Scientist: The target is a GIY-YIG nuclease family protein from Vibrio.

Target sequence: MIEVFKISKLSEARAIKCLPYDEYTYPYPIRLTCILQCTTNPNLIKVGRSYDLYERVKTINRQTQKWANLSFELKYVIRSNPVLENAFKLELRNNKHPLNSKIDGSEELYDISGYAWKRLSTLVRKVVSIQQHT

Starting nanobody, numbered sequentially: EVQLQASGGGLVQPGGSLRLSCAASGITYPIDSMSWYRQAPGKQREVVATIESDGSTDYQDSVEGRFTISRDMAKNTVYLQMNSLKPEDTAVYFCNAWVDGGVLRDYWGQGTQVTVSS

The predicted pose of the binder on its target:
Amino acid sequence: MIEVFKISKLSEARAIKCLPYDEYTYPYPIRLTCILQCTTNPNLIKVGRSYDLYERVKTINRQTQKWANLSFELKYVIRSNPVLENAFKLELRNNKHPLNSKIDGSEELYDISGYAWKRLSTLVRKVVSIQQHT
Amino acid sequence: EVQLQASGGGLVQPGGSLRLSCAASGITYPIDSMSWYRQAPGKQREVVATIESDGSTDYQDSVEGRFTISRDMAKNTVYLQMNSLKPEDTAVYFCNAWVDGGVLRDYWGQGTQVTVSS
Repeated sequence: MIEVFKISKLSEARAIKCLPYDEYTYPYPIRLTCILQCTTNPNLIKVGRSYDLYERVKTINRQTQKWANLSFELKYVIRSNPVLENAFKLELRNNKHPLNSKIDGSEELYDISGYAWKRLSTLVRKVVSIQQHT
Repeated sequence: EVQLQASGGGLVQPGGSLRLSCAASGITYPIDSMSWYRQAPGKQREVVATIESDGSTDYQDSVEGRFTISRDMAKNTVYLQMNSLKPEDTAVYFCNAWVDGGVLRDYWGQGTQVTVSS
């Protein structure tokens, strides 16, 4: 089962708990997948994963403010086992931003202006629905 | 429980038209979006068209201008009007609905075959 949370403000992320681990298999919970969108350019998005998305988004924004004067909002959280970060990266493999992974805070930065679908919501639903297969 | 029933597929000649329907039942929470996907043999399932709760739509480039997604909100039914059909539109078509019960979840209908052939 894959759970998708639309986020309207960052404080909502605190209520979303990671999936627990089995005490016999791994000591850490399953990281959440996150989709962030730039506040001034809706075509710039970041894909990531974290145990604590509230703190992760704040850290990302401190870095992107410093090197590019950009800010990102958390738009979607996906709770799943396995984490879906790689499924989003695969879908966006032809939409990597030129700065992707070249400077601190640019990890997994994508430009969806050339992507097949106009809306971020379509991207998120497509990736999740395909991963869930009927 | 939520169930989606798709219908309206068939065999049609190139240039012809078909109208697919998908009726949702067992809905206890608001529908966030409804979509049509298709899957041709040996290919990945792909989104064709989407309609959101606010009525906004999005289309795959290859069908834009030929296909129209629409919705009857009173019947919880989505339609796909397919015009100017081409052999490359041949596929099993699936409907998909996203339901917002606080957490978004999707549901799938059974496929309906569309075959475009002379």

The structures and binding effects are computed, and only experiments could confirm them.

What does Asp32Gln/Asp58Met/Trp98Ser do to the nanobody?

Colleague: In CDR1, Asp32 forms salt bridges with the target's Lys6 and Arg125. In CDR2, Asp58 contacts target Trp117, Lys118 and Thr122, while Trp98 in CDR3 lies against target Val4, Arg125, Val128 and Ser129. Predicted affinity falls sharply, with no reliable docking. Removing two charges and a large ring together probably costs too much.

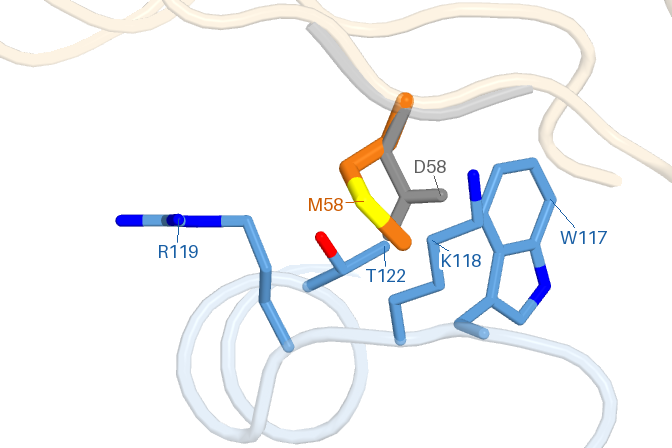
Asp58Met overlaid on the parent pose near target Trp117, Lys118 and Thr122, with old side chains gray, new ones orange and target residues blue. Dashes in these pictures mark polar contacts in a single prediction; some don't hold up in repeat predictions, and the text doesn't count them.

Scientist: And Asp32Asn/Glu52Arg/Tyr59Ser?

Colleague: Besides Asp32, this replaces CDR2's Glu52, which pairs with target Arg119 and Arg125, and Tyr59, which grazes target Trp117. It is expected to hurt badly, and no dependable pose emerges. An arginine facing two target arginines is a plausible cause.

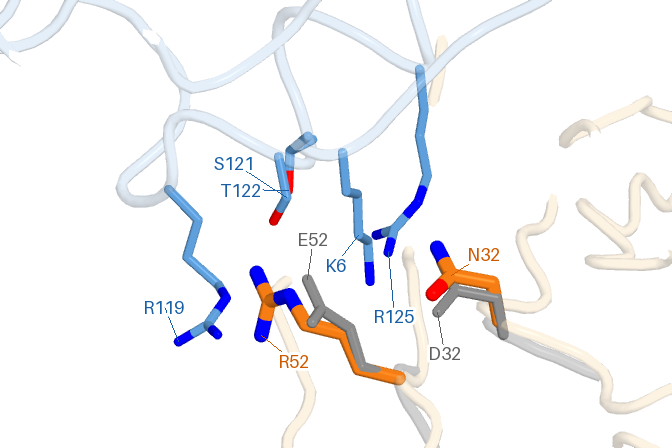
Glu52Arg and Asp32Asn overlaid on the parent pose near target Lys6, Arg119 and Arg125.

Scientist: What about Arg105Leu in CDR3?

Colleague: Arg105 rests on the target's Met1. Predicted affinity hardly moves, so the parent sequence stays. Leucine only brushes target Ile2, and a few contacts with target Ser129 and Gln132 disappear. The arginine seems dispensable at this stage.

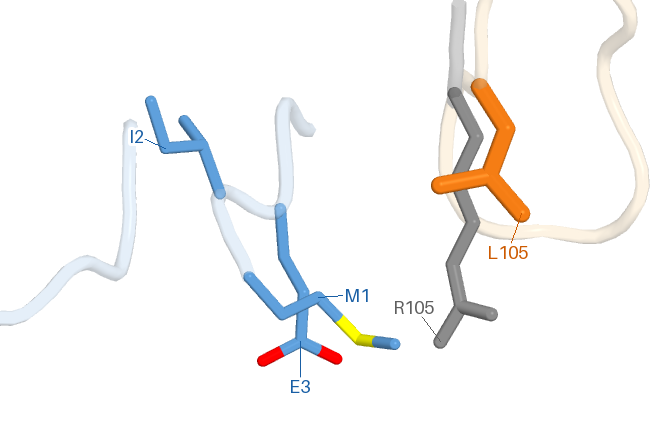
Arg105Leu beside target Met1, Ile2 and Glu3.

Scientist: Suppose it becomes Asn96Pro/Arg105Gly?

Colleague: Asn96, also in CDR3, sits lightly against target Ser129, and Arg105 has its Met1 contact. The modelled interface deteriorates severely, leaving the placement uncertain. Proline restricts the backbone and glycine loosens it, so the loop may lose its shape.

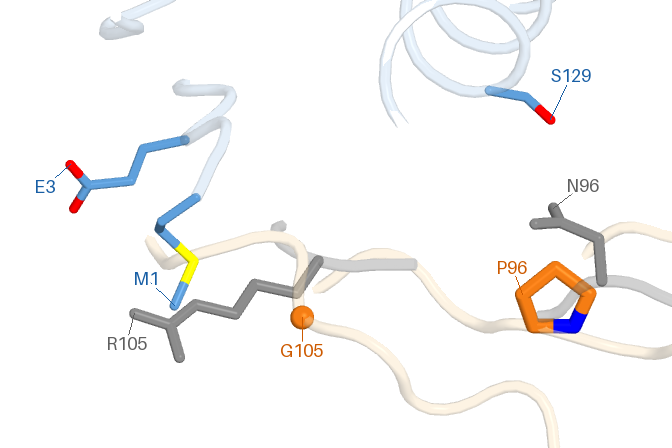
Asn96Pro and Arg105Gly near target Met1, Glu3 and Ser129.

Scientist: How does Asp32Gln fare alone?

Colleague: It replaces the partner of target Lys6 and Arg125, and is predicted to weaken binding, though less than the triple variant containing it. Neutral glutamine reaches both only marginally, suggesting that the negative charge matters.

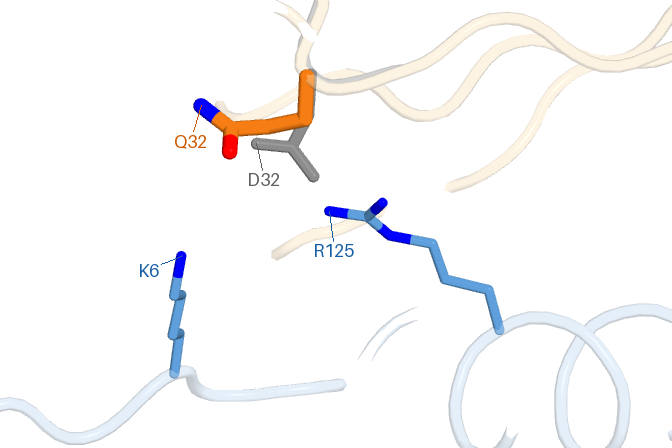
Asp32Gln beside target Lys6 and Arg125.

Scientist: What happens with Ser33Gly/Asp54Asn/Asn96Arg?

Colleague: Ser33 in CDR1 hydrogen-bonds to target Arg125, Asp54 in CDR2 skims target Arg119, and Asn96 borders target Ser129. Predicted affinity falls steeply, and the complex has no trustworthy arrangement. Losing an acid and adding an arginine probably suits this basic surface poorly.

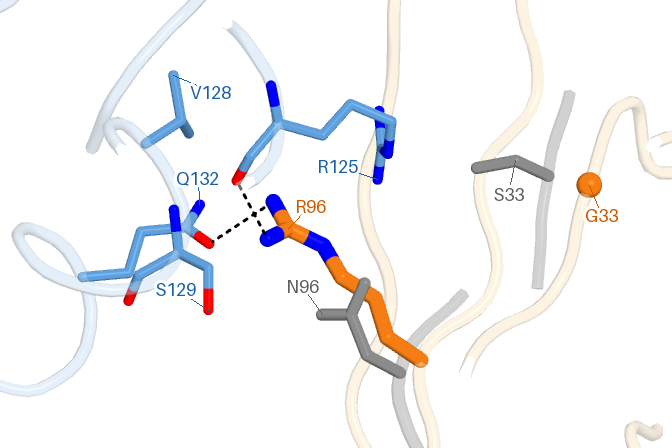
Asn96Arg and Ser33Gly near target Arg125, Val128, Ser129 and Gln132.

Scientist: And Ser33Lys/Glu52Tyr/Leu104Val?

Colleague: Ser33 and Glu52 both hold target Arg125. Leu104 in CDR3 makes a backbone hydrogen bond with target Val4 and leans on Val4 and Lys6. This is expected to hurt greatly. No convincing pose forms, perhaps because Arg125 loses an acidic partner and gains a positive neighbor.

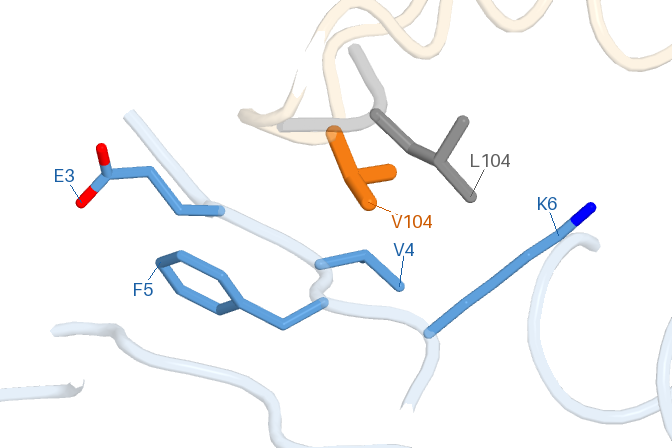
Leu104Val overlaid on the parent pose beside target Glu3, Val4, Phe5 and Lys6.

Scientist: What of Asp58Lys/Val103Arg?

Colleague: Asp58 hydrogen-bonds to target Thr122 and the Lys118 backbone, while CDR3's Val103 lies on target Glu3 and Phe5. The variant is predicted to weaken binding drastically, with no settled pose. Either new positive charge could be repelled by basic target residues.

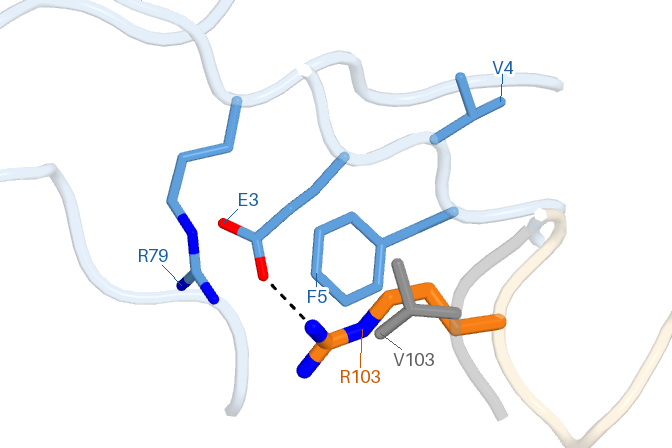
Val103Arg near target Glu3, Phe5 and Arg79.

Scientist: How about Glu52Asp/Ser56Glu/Val103Ser?

Colleague: Glu52 bridges target Arg119 and Arg125, Ser56 in CDR2 just reaches Arg119, and Val103 covers target Glu3 and Phe5. The modelled interface improves, and this becomes the parent sequence. Asp52 keeps both salt bridges, Glu56 settles against Arg119, and Ser103 still meets Phe5. Extra negative charge near the arginines may help, though no substitution is isolated.

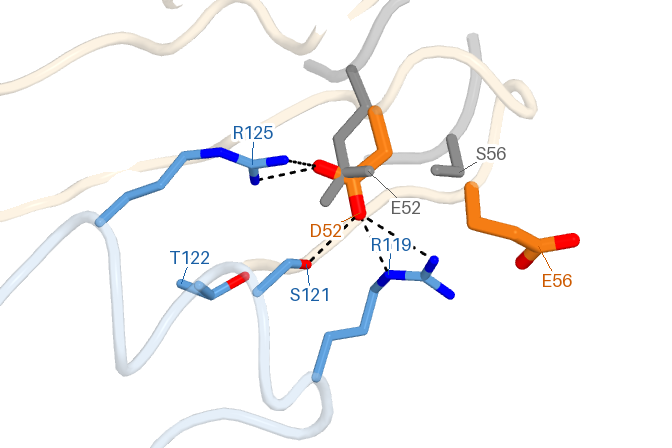
Glu52Asp and Ser56Glu near target Arg119, Ser121 and Arg125.

Scientist: From there, what does Tyr59Gln/Asp106Ser do?

Colleague: Tyr59 grazes target Ala116 and Trp117, and Asp106 in CDR3 hydrogen-bonds to target Ser129. Predicted affinity is essentially unchanged, so neither substitution is kept. Gln59 stays marginal and Ser106 finds no lasting partner, suggesting that neither original side chain is essential.

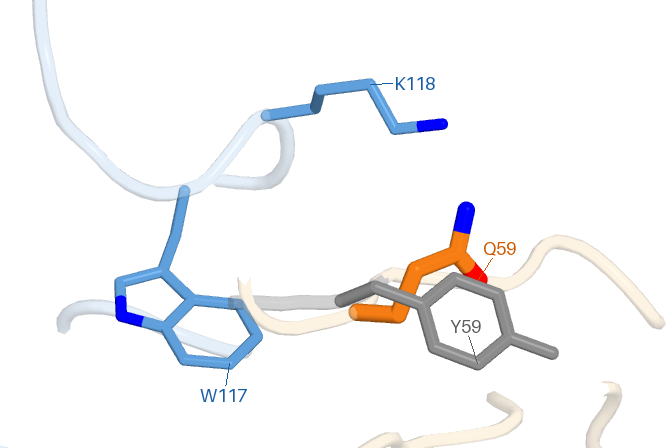
Tyr59Gln beside target Trp117 and Lys118.

Scientist: And Asp58Asn?

Colleague: Asp58 now lies against target Trp117, Lys118 and Arg119, hydrogen-bonding to the latter two backbones and to Thr122. The substitution is expected to hurt substantially. Asparagine holds only Trp117, and framework Glu64 loses its salt bridge to target Lys118. In this parent, the carboxylate apparently organizes a network that an amide cannot sustain.

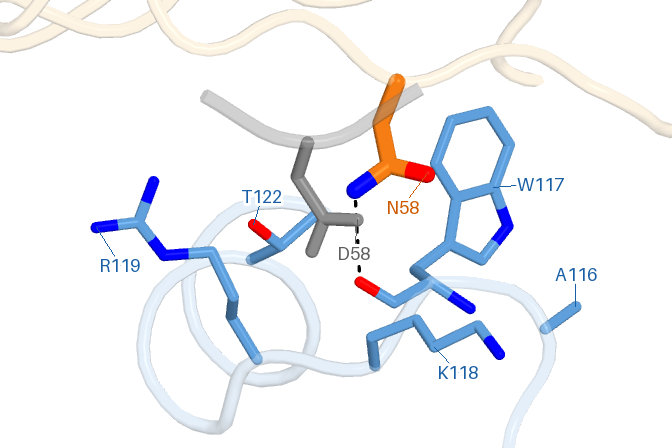
Asp58Asn near target Trp117, Lys118, Arg119 and Thr122.

Scientist: What about Asp106Ala?

Colleague: That removes the hydrogen bond to target Ser129. Predicted affinity rises, giving a new parent sequence. Ala106 bonds through its backbone to target Gln132, while framework Tyr37 and Arg45 gain contacts with target Ile130 and His133, respectively. Some CDR2 bonds lapse. A small nonpolar residue may let this side sit closer, without the cost of stripping water from a charge.

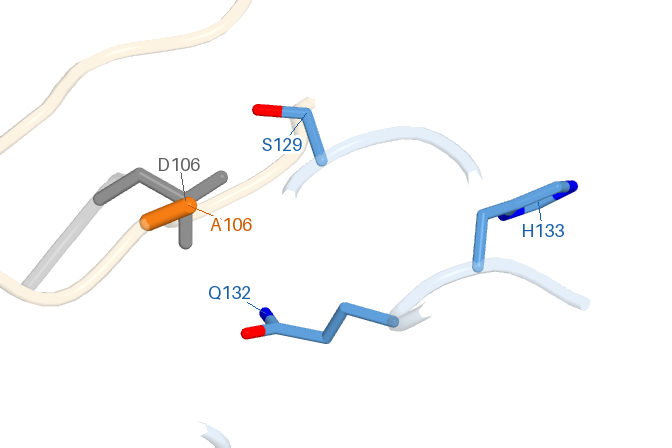
Asp106Ala near target Ser129, Gln132 and His133.

Scientist: How does Gly102Val/Ser103Met fare?

Colleague: In CDR3, Gly102 brushes target Phe5, while Ser103 rests on Phe5 and now hydrogen-bonds to target Glu3. The modelled interface deteriorates. Met103 covers both, but Val102 makes no stable contact, and Arg105 loses the salt bridge it has acquired with Glu3. The added bulk may shift the loop.

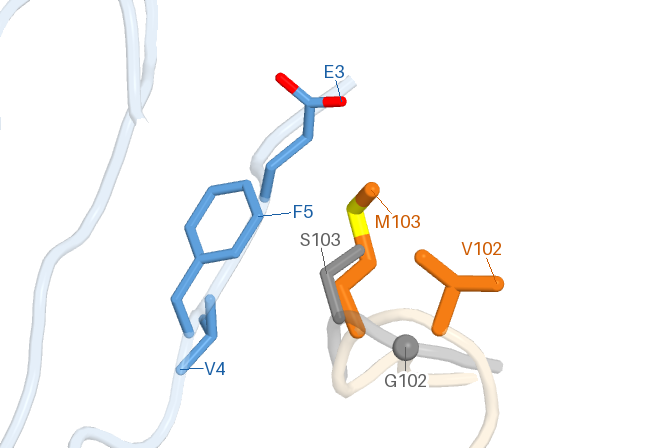
Ser103Met and Gly102Val beside target Glu3, Val4 and Phe5.

Scientist: And Ser103Arg/Arg105His?

Colleague: Both original residues engage target Glu3, with Ser103 also on Phe5 and Arg105 on Met1. The pair is predicted to weaken binding. Arg103 takes over the Glu3 salt bridge but approaches target Arg79, and His105 disengages. Repulsion and lost contacts probably outweigh the new pairing.

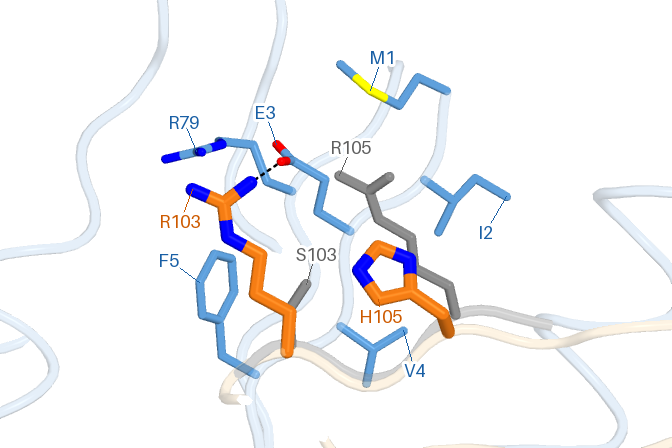
Ser103Arg and Arg105His near target Met1, Glu3, Phe5 and Arg79.

Scientist: What about Gly102Ser/Ser103Lys?

Colleague: These replace Gly102's light touch on target Phe5 and Ser103's contacts with Glu3 and Phe5. Predicted affinity falls a long way. Lys103 pairs with Glu3 but nears target Arg79, Ser102 contributes no steady contact, and Arg105 loses Met1 and Glu3. Lysine may compete with Arg105, although losing glycine's flexibility could also matter.

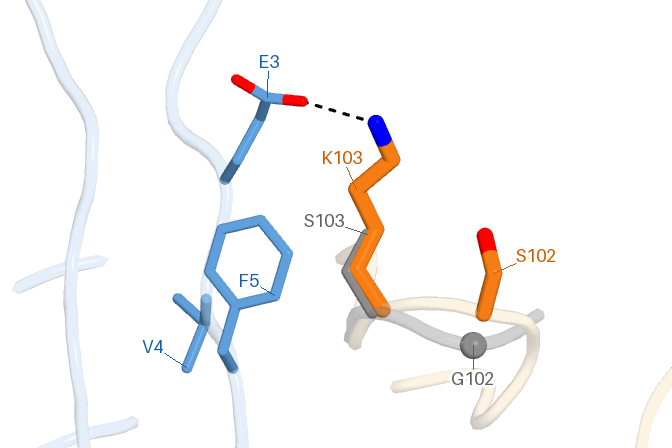
Ser103Lys and Gly102Ser beside target Glu3, Val4 and Phe5.

Scientist: What does Asp58Asn/Ser103Val do?

Colleague: In the current parent, Asp58 only rests on target Trp117, and Ser103 meets target Glu3 and Phe5. The combination is expected to help, and is carried forward. Asn58 keeps the Trp117 contact, and the restored Val103 lies on Glu3 and Phe5. Valine may fit that strand better, and asparagine may be tolerated now that Asp58's hydrogen bonds are already gone. Their separate contributions are unknown.

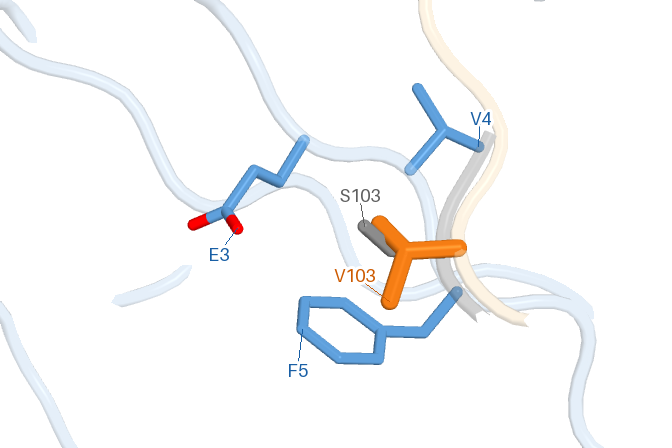
Ser103Val beside target Glu3, Val4 and Phe5.

Scientist: And Ser33Gly/Asp54Thr/Val103Thr?

Colleague: Ser33 hydrogen-bonds to target Arg125, Asp54 now forms a salt bridge with target Arg119, and Val103 covers target Glu3 and Phe5. The modelled interface deteriorates. All three replacements make only faint contact, and Asp52 loses its bridge to Arg125. A looser hold on both arginines is a likely contributor.

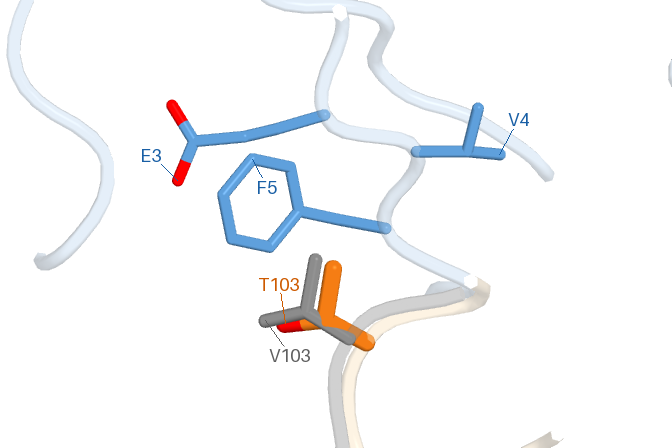
Val103Thr beside target Glu3, Val4 and Phe5.

Scientist: What about Tyr107Ile?

Colleague: Tyr107 in CDR3 only skims target Met1. Predicted binding stays level, and the parent sequence is retained. Isoleucine has no persistent target contact, so this position seems peripheral.

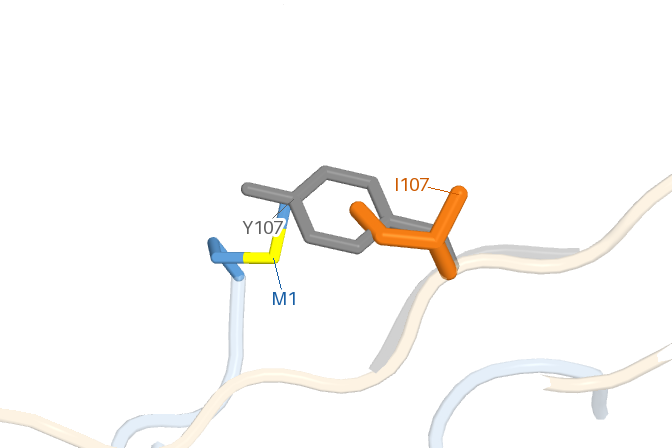
Tyr107Ile near target Met1.

Scientist: Which design comes out best overall?

Colleague: The one carrying Glu52Asp/Ser56Glu/Asp58Asn/Asp106Ala, with position 103 back to valine. It is predicted to bind far better than the start, with a confidently modelled interface.

Final sequence: EVQLQASGGGLVQPGGSLRLSCAASGITYPIDSMSWYRQAPGKQREVVATIDSDGETNYQDSVEGRFTISRDMAKNTVYLQMNSLKPEDTAVYFCNAWVDGGVLRAYWGQGTQVTVSS

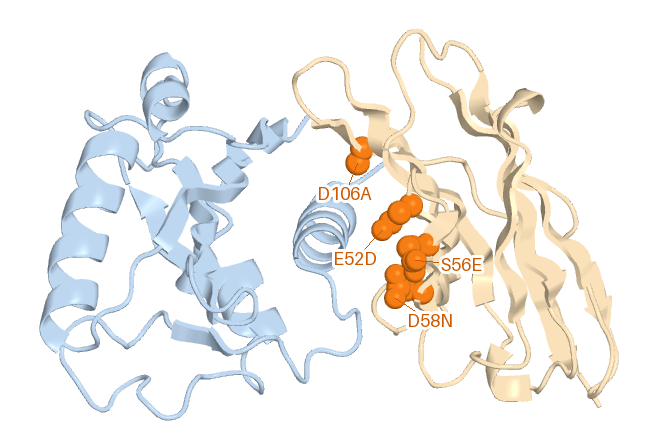
The final complex, with the target pale blue, the binder pale orange and side chains differing from the start as orange spheres.

Scientist: So what does this target want from a binder?

Colleague: The predictions favor acids around its Arg119 and Arg125, supplied by binder positions 32, 52, 54 and 56, with Ser33 adding a hydrogen bond. They favor keeping the binder's Trp98 against target Val4, Arg125 and Val128, and Leu104 paired by its backbone with Val4, though neither is varied alone. Compact valine suits binder position 103 over target Phe5, and alanine suits 106 near target Gln132. Binder position 58 sits on target Trp117 and appears to need aspartate when its hydrogen-bond network is present, but otherwise accepts asparagine.

The predictions discourage neutralizing the binder's Asp32 or adding positive charge near the target's arginines, including Arg79 beside binder position 103. Variants that replace Gly102 or put proline at 96 also fare poorly, though always alongside other substitutions.